Client: The binder covers a surface of a Bacillales deaminase made up of a helical stretch, nearby loops and a little strand.

The target is: MDGFGDVKGGKIEGTGKLRDLSGILNRVKELRSQLPSKLKKSGNFGYAEVDVQGINKKGFFAHSSVNEATDKGALSDISLKPQGEPIFNAKKVDPDNARIDTPEAYLRDYDTEYKILNDIASQLGGNKNAEGTINLFTERLTCQSCSDVILDFRREYPNITVNILTNDGKVVK

The starting design, a 77-residue minibinder, is: DEERAARFISRILRAMSEYLMRLERGEISEDELWGEFARRALRIIREMVRNGISREYVELALEILKIYYEIYQLPDQ

The predicted pose of the binder on its target:
Amino acid sequence: MDGFGDVKGGKIEGTGKLRDLSGILNRVKELRSQLPSKLKKSGNFGYAEVDVQGINKKGFFAHSSVNEATDKGALSDISLKPQGEPIFNAKKVDPDNARIDTPEAYLRDYDTEYKILNDIASQLGGNKNAEGTINLFTERLTCQSCSDVILDFRREYPNITVNILTNDGKVVK
Amino acid sequence: DEERAARFISRILRAMSEYLMRLERGEISEDELWGEFARRALRIIREMVRNGISREYVELALEILKIYYEIYQLPDQ
């Protein structure tokens, strides 16, 4: 089980993912350039490389301040908050990102991971046997709410490997 | 060598995340952020060289720094 989702045939977790960073960051730069001026350099940007059966879109992306269609500027293809009931629920997390459902906590339904994974799931629907890989990058570290969404996604789509590019360049399994 | 390179690259990425949070909080200006981040990132890159990290990873670290610089140069107009 060690290395679940790792590339077979000689690539080691982290090795191929380091080279992916430059490509991902160039895409982030290109996408940020198409946002409204106030958002080109602010907020958190998330990008997912997607190679999954039944999904034609190879790149999903979101910005922490782009939640509804009126926010997106020229980026028609950006992931927004789920319309209607989300497939994976966000949690209320305190400002220090350590506890859920405390009085000072607030709902994390604007996180890039939440928006991206719900968008992907909405396109997969009931196809729980879909196979493939998602390589998810975010500019800021994952919070408890985002961790729960990732775990929920893995549970719902067990044949999809979700790699998280965080902390020390390692892929979180 | 790759594992060591990953540790250095992660330090650069964490530094950027820290500076982006400070910028959002109004604790630092864009000019201050770039100057401070670039200096810190270049210090880490020099450490990579001193520690014998292979050229391809040193070049990757420089490329990451370049991409972030280009993001800060995005036109507002």

Consultant: The structures and binding changes here are all computed, not measured. Each trial applies its swaps to the running best, initially the starting design.

Client: Trial 1 combines E2→I and P75→F. In the binder's first helix, E2 hydrogen-bonds to target T15, while P75, in its tail, grazes target K40. What affinity change is expected?

Consultant: A large predicted decrease, with no reliable placement of the binder. Isoleucine's side chain cannot form those hydrogen bonds, but either swap could be responsible.

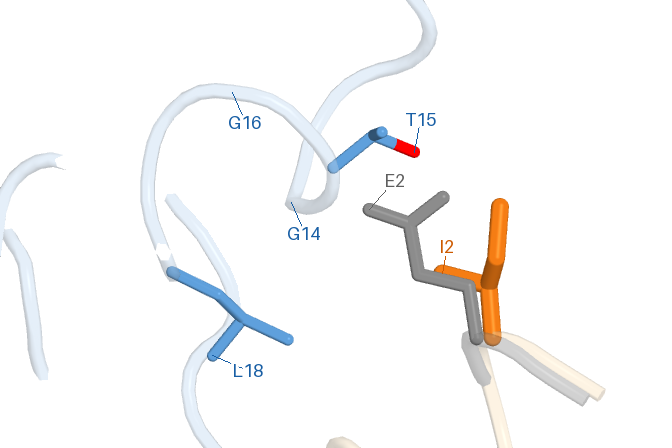
E2→I laid onto the earlier pose near target T15 and L18, with the old side chain gray, the new orange and target residues blue. These views use one predicted model apiece and draw its polar contacts as dashes; a bond that most other predictions lack is treated as absent in the text.

Client: Trial 2 is L20→F and E70→R. First-helix L20 brushes target K41, E139 and R140; third-helix E70 forms a salt bridge with target K29. How does this compare with the running best?

Consultant: It is predicted to fall far short. The binder shifts, the bridge disappears, and binder M21 leaves target R140. Arginine facing lysine may be repulsive, though the bulkier F20 could also contribute.

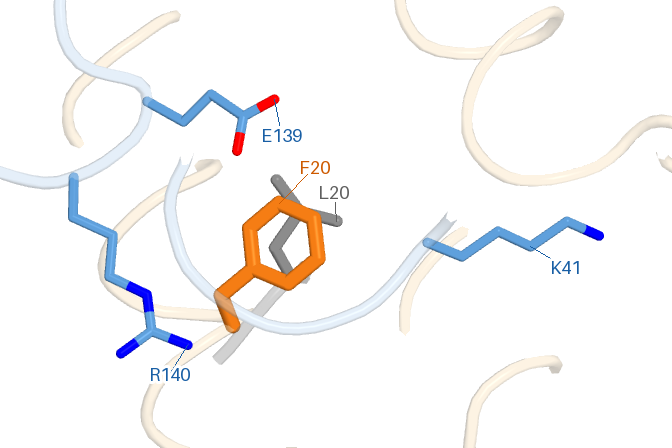
L20→F beside target K41, E139 and R140.

Client: I only have budget for improvements. Does trial 3 qualify? It pairs I9→W, where the first helix rests on target L18, with E70→N at that K29 bridge.

Consultant: It doesn't; predicted binding drops sharply. The binder docks differently, with W9 on target Q144 and N70 lacking a steady partner. Crowding at L18, the missing charge, or both might explain it.

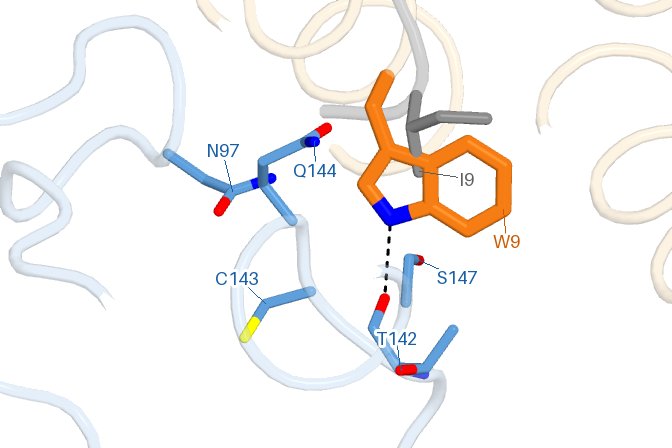
I9→W near target C143 and Q144, with the old binder laid onto the new pose.

Client: Suppose trial 4 introduces L13→M and D76→T. First-helix L13 grazes target L21; D76, in the tail, hydrogen-bonds through backbone to target S37 and pairs with target K41. What happens?

Consultant: Probably little change in predicted binding. M13 nestles against target L21 and F137, but T76 gives up both polar links and binder M21 leaves R140. Gains and losses may cancel.

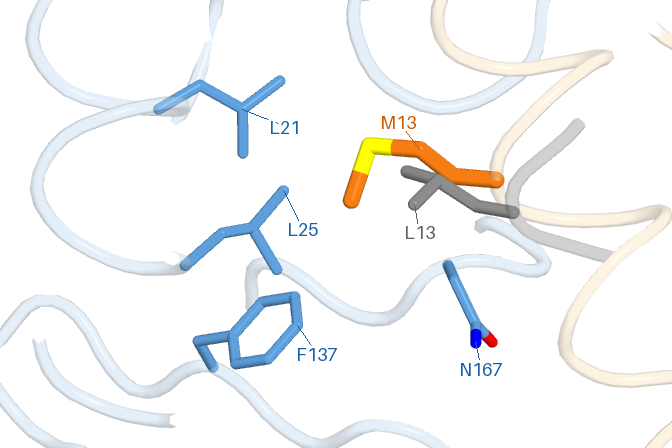
L13→M beside target L21 and F137.

Client: Trial 5 is S17→Y and E63→Q. First-helix S17 lightly touches target E139 and R140, as third-helix E63 does target S22 and N26. Which way does binding move?

Consultant: The prediction stays put. Y17 lies against target R140 and L141, and Q63 against S22, while binder M21 again loses R140, perhaps offsetting the added contact.

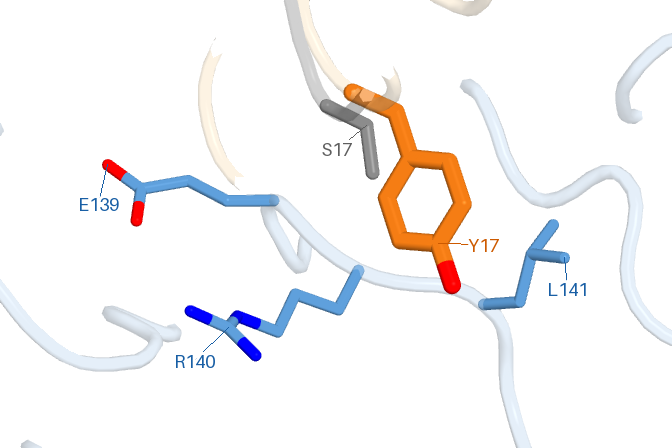
S17→Y beside target E139, R140 and L141.

Client: Should trial 6, E30→D, go into affinity maturation? E30, in the second helix, forms a salt bridge with target K41.

Consultant: It is optional; predicted binding seems unaffected. The shorter aspartate keeps no steady contact, suggesting that this bridge contributes little.

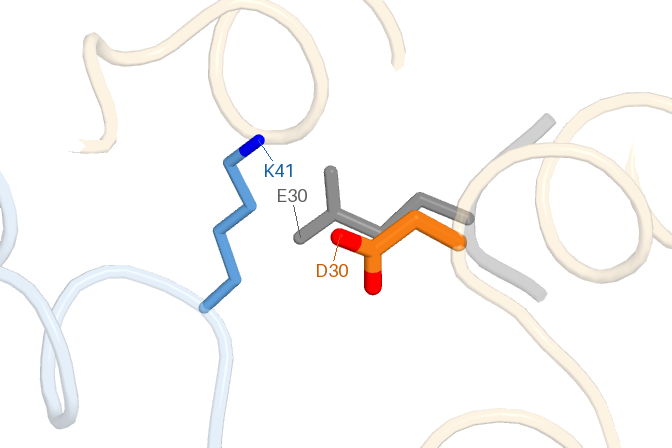
E30→D near target K41.

Client: Trial 7 combines E24→D and Y68→D. First-helix E24 pairs with target R140, and third-helix Y68 rests on target L25. What change is expected?

Consultant: None to speak of in the prediction. D24 keeps the bridge, D68 hardly reaches L25, and binder S17 gains a hydrogen bond to target L141's backbone. The tyrosine seems dispensable in this combination.

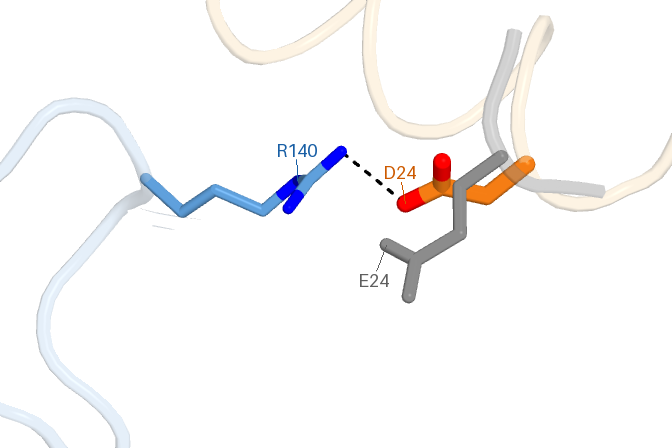
E24→D beside target R140, with the old binder laid onto the new pose.

Client: Trial 8 is S10→F and P75→E. First-helix S10 skims target N167, D168 and G169, and P75 grazes target K40. How does it measure up?

Consultant: It is predicted to outperform the running best, so both swaps carry forward. F10 only brushes target L165 and N167, and E75 has no steady partner. Binder S17 gains the bond to L141's backbone and Y72 one to target E139, while binder L74 loses several contacts. The benefit may be indirect, and neither swap can be credited alone.

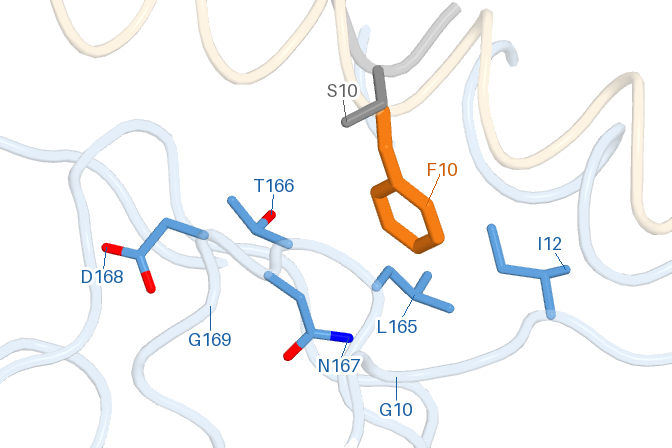
S10→F beside target L165, N167 and D168.

Client: Does trial 9, L60→F, earn a place in my budget? L60, in the third helix, sits against target L18.

Consultant: No; modelled binding goes down. F60 touches target L21 and S22 as well as L18, but more contact need not mean better fit. The rigid ring may be too bulky between these helices.

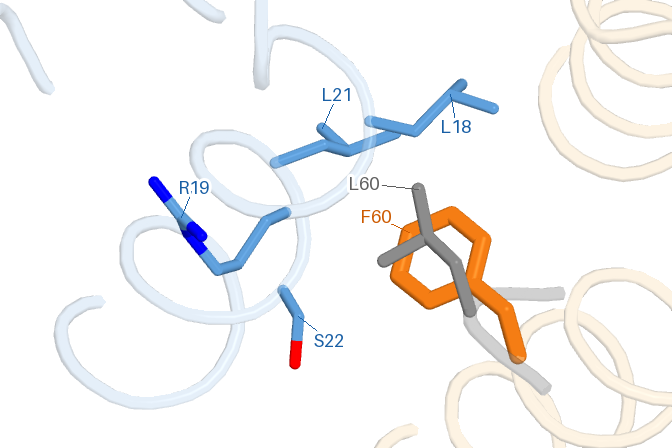
L60→F beside target L18, L21 and S22.

Client: Suppose trial 10 makes I67→V. Third-helix I67 lies across target S22, L25 and N26. What follows?

Consultant: Binding is predicted to weaken. Valine, one carbon smaller, keeps L25 and N26 but loses S22, and binder R14 stops resting on target D168. Isoleucine probably fills this site more completely.

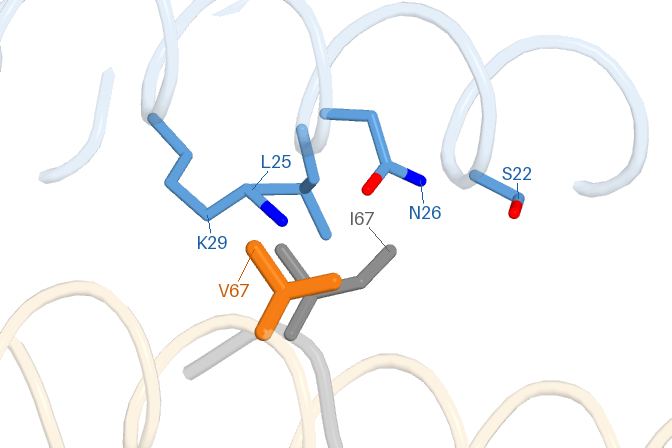
I67→V beside target S22, L25 and N26.

Client: Trial 11 is M16→R, at a first-helix position with no steady target contact. In which direction does it push binding?

Consultant: Upward in the prediction, and this becomes the running best. R16 forms a salt bridge with target E139, apparently outweighing its closeness to the positive target R32. Binder L23 now meets target S42, and binder I71 and L74 meet R32, although Y72 loses its E139 bond and R14 its packing on D168.

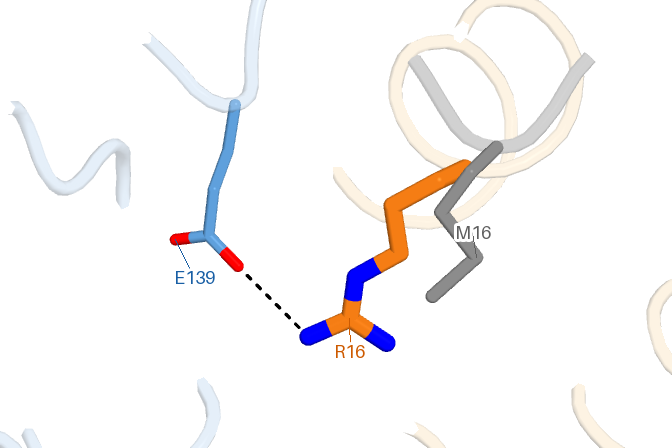
M16→R beside target E139.

Client: Is trial 12, L74→M, worth taking into maturation? L74, in the tail, lies against target R32, S33, K40 and K41.

Consultant: Optional, since predicted binding holds steady. Methionine keeps those neighbors and adds target K29, while binder I67 loses S22. Either hydrophobic side chain seems to suit the long carbon stems of these basic residues.

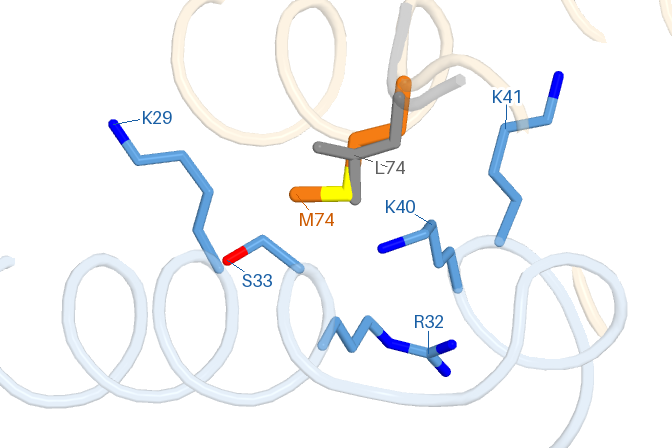
L74→M among target K29, R32, S33, K40 and K41.

Client: Trial 13 combines E2→L and F10→K. In the running best, E2 rests on target L18, and F10 on target T166, N167 and D168. What is expected of affinity?

Consultant: A large computed decrease. The binder docks differently, with L2 at target K91 and S147, and K10 pairing with target E104. Losing the ring may unseat it, but the swap at position 2 could equally matter.

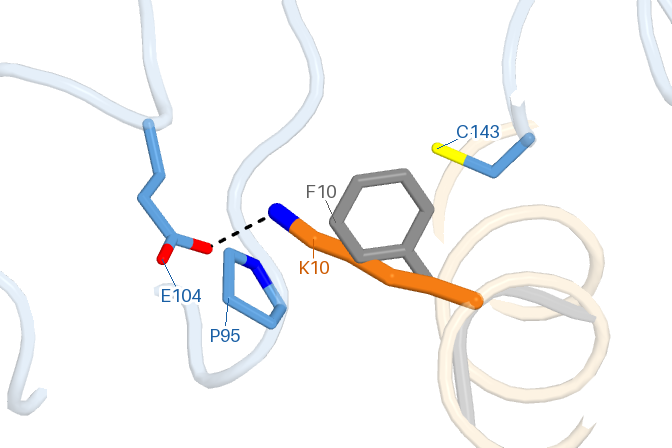
F10→K near target E104 and C143, with the old binder laid onto the new pose.

Client: Trial 14 takes E24→D alone, at the salt bridge with target R140. How does it stand against the running best?

Consultant: The predictions match closely. D24 keeps the bridge and adds a hydrogen bond to target G43's backbone, so either acid appears to fit.

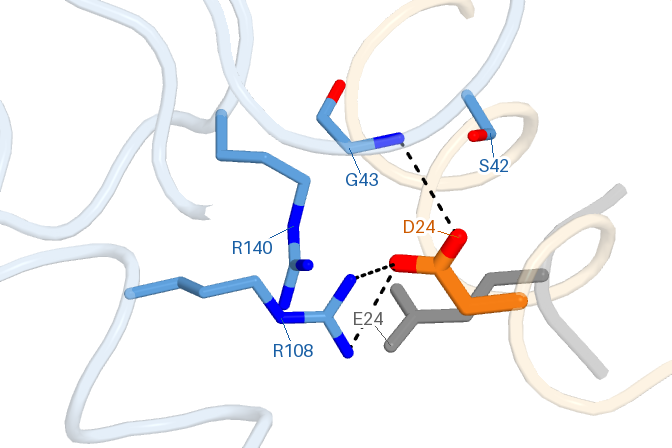
E24→D beside target G43 and R140.

Client: Trial 15 joins E24→D, at target R140, with L74→M, against target R32, S33, K40 and K41. Does the pair qualify for my budget?

Consultant: It doesn't; predicted binding is flat. D24 bonds to G43 but loses the bridge, M74 adds K29 and a backbone bond to K41, and binder F10 reaches target L141. These look like equivalent arrangements.

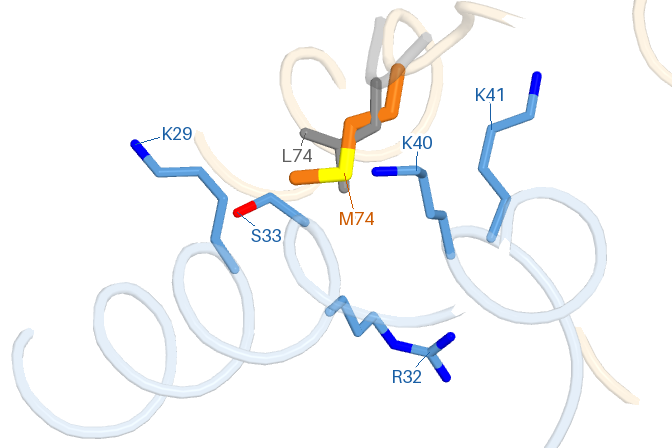
L74→M among target K29, R32, S33, K40 and K41.

Client: Suppose trial 16 introduces I67→E, where isoleucine now covers target S22, L25, N26 and K29. What happens to binding?

Consultant: It is predicted to weaken greatly. E67 retains only L25 and N26, forming no bridge to K29, and binder I64 and L23 lose target L21 and S42 respectively. Beyond the poorer coverage also seen with valine, burying a charge against leucine is probably costly.

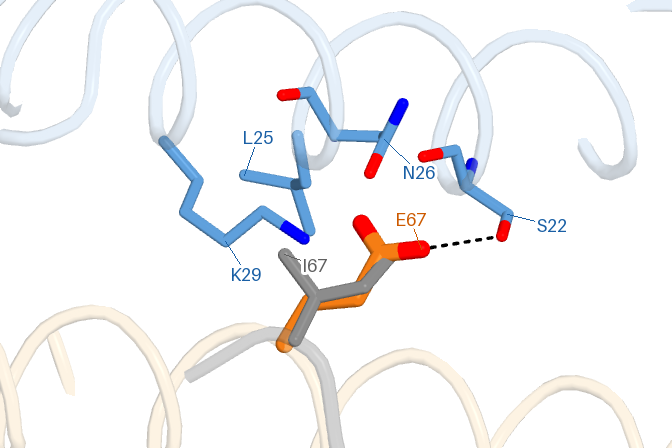
I67→E beside target S22, L25, N26 and K29.

Client: Trial 17 is S17→D. The serine now rests on target R140 and hydrogen-bonds to target L141's backbone. Where does this send binding?

Consultant: Downward, by prediction. D17 gains a salt bridge with R140 but forfeits the backbone bond, while binder L20 loses target E139 and L23 loses S42. Since uncharged tyrosine was tolerated in an earlier pair, negative charge near E139 may be the difficulty.

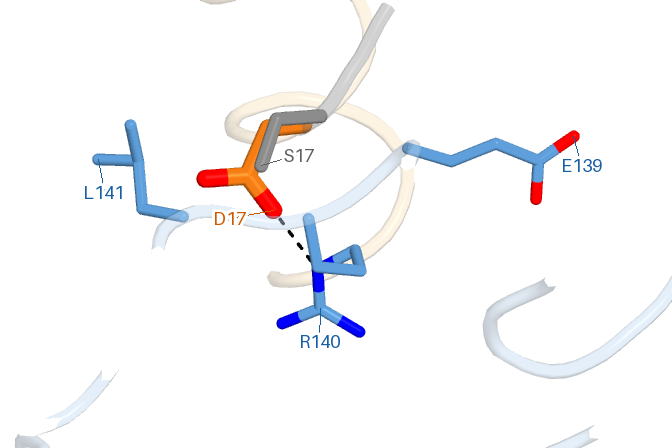
S17→D beside target E139, R140 and L141.

Client: Should trial 18, R55→E, go into maturation? R55, in the third helix, has no steady target contact.

Consultant: Optional; computed binding seems unchanged. E55 has no steady contact either, which probably explains why reversing the charge matters so little.

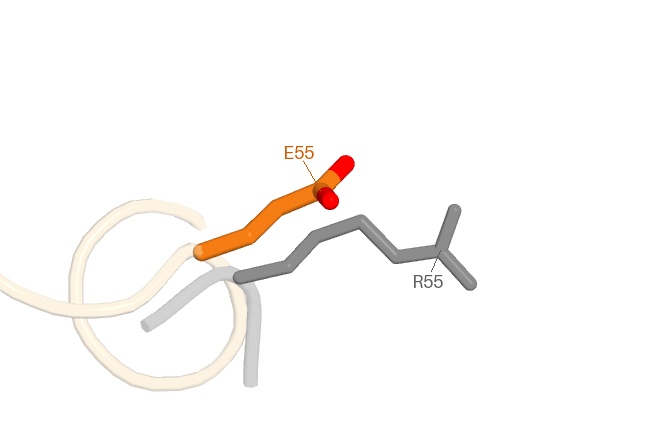
R55→E, with no target residue close enough to draw.

Client: Which design comes out best, and what does this target want?

Consultant: The trial 11 design, carrying S10→F, M16→R and P75→E, is predicted to bind far better than the start, with a confidently modelled interface.

Its sequence is: DEERAARFIFRILRARSEYLMRLERGEISEDELWGEFARRALRIIREMVRNGISREYVELALEILKIYYEIYQLEDQ

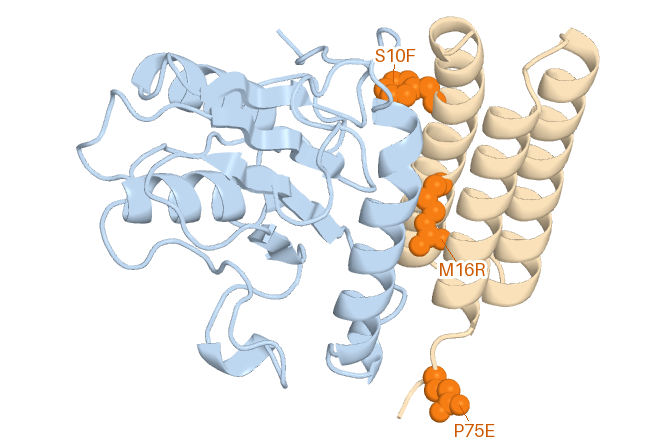
The final complex, with the target pale blue, the binder pale orange and side chains differing from the start as orange spheres.

Consultant: The predictions favor well-fitted hydrophobic side chains along target L18, L21 and L25, supplied by binder I9, L13, L60, I64 and I67. They prefer leucine to phenylalanine at 60, and isoleucine to valine or especially glutamate at 67. Near target E139, R140 and L141, they favor arginine at binder position 16 and serine over aspartate at 17.

Binder F10 with E75 is favored as a pair. Keeping binder E2, I9, L20 and E70 is prudent, though the evidence comes only from double swaps. Binder positions 24, 30, 55 and 74 tolerate the alternatives tried. Above all, the predictions advise against changing the size or charge of the side chains seated on the target's leucines at binder positions 60 and 67, even when a swap adds contacts.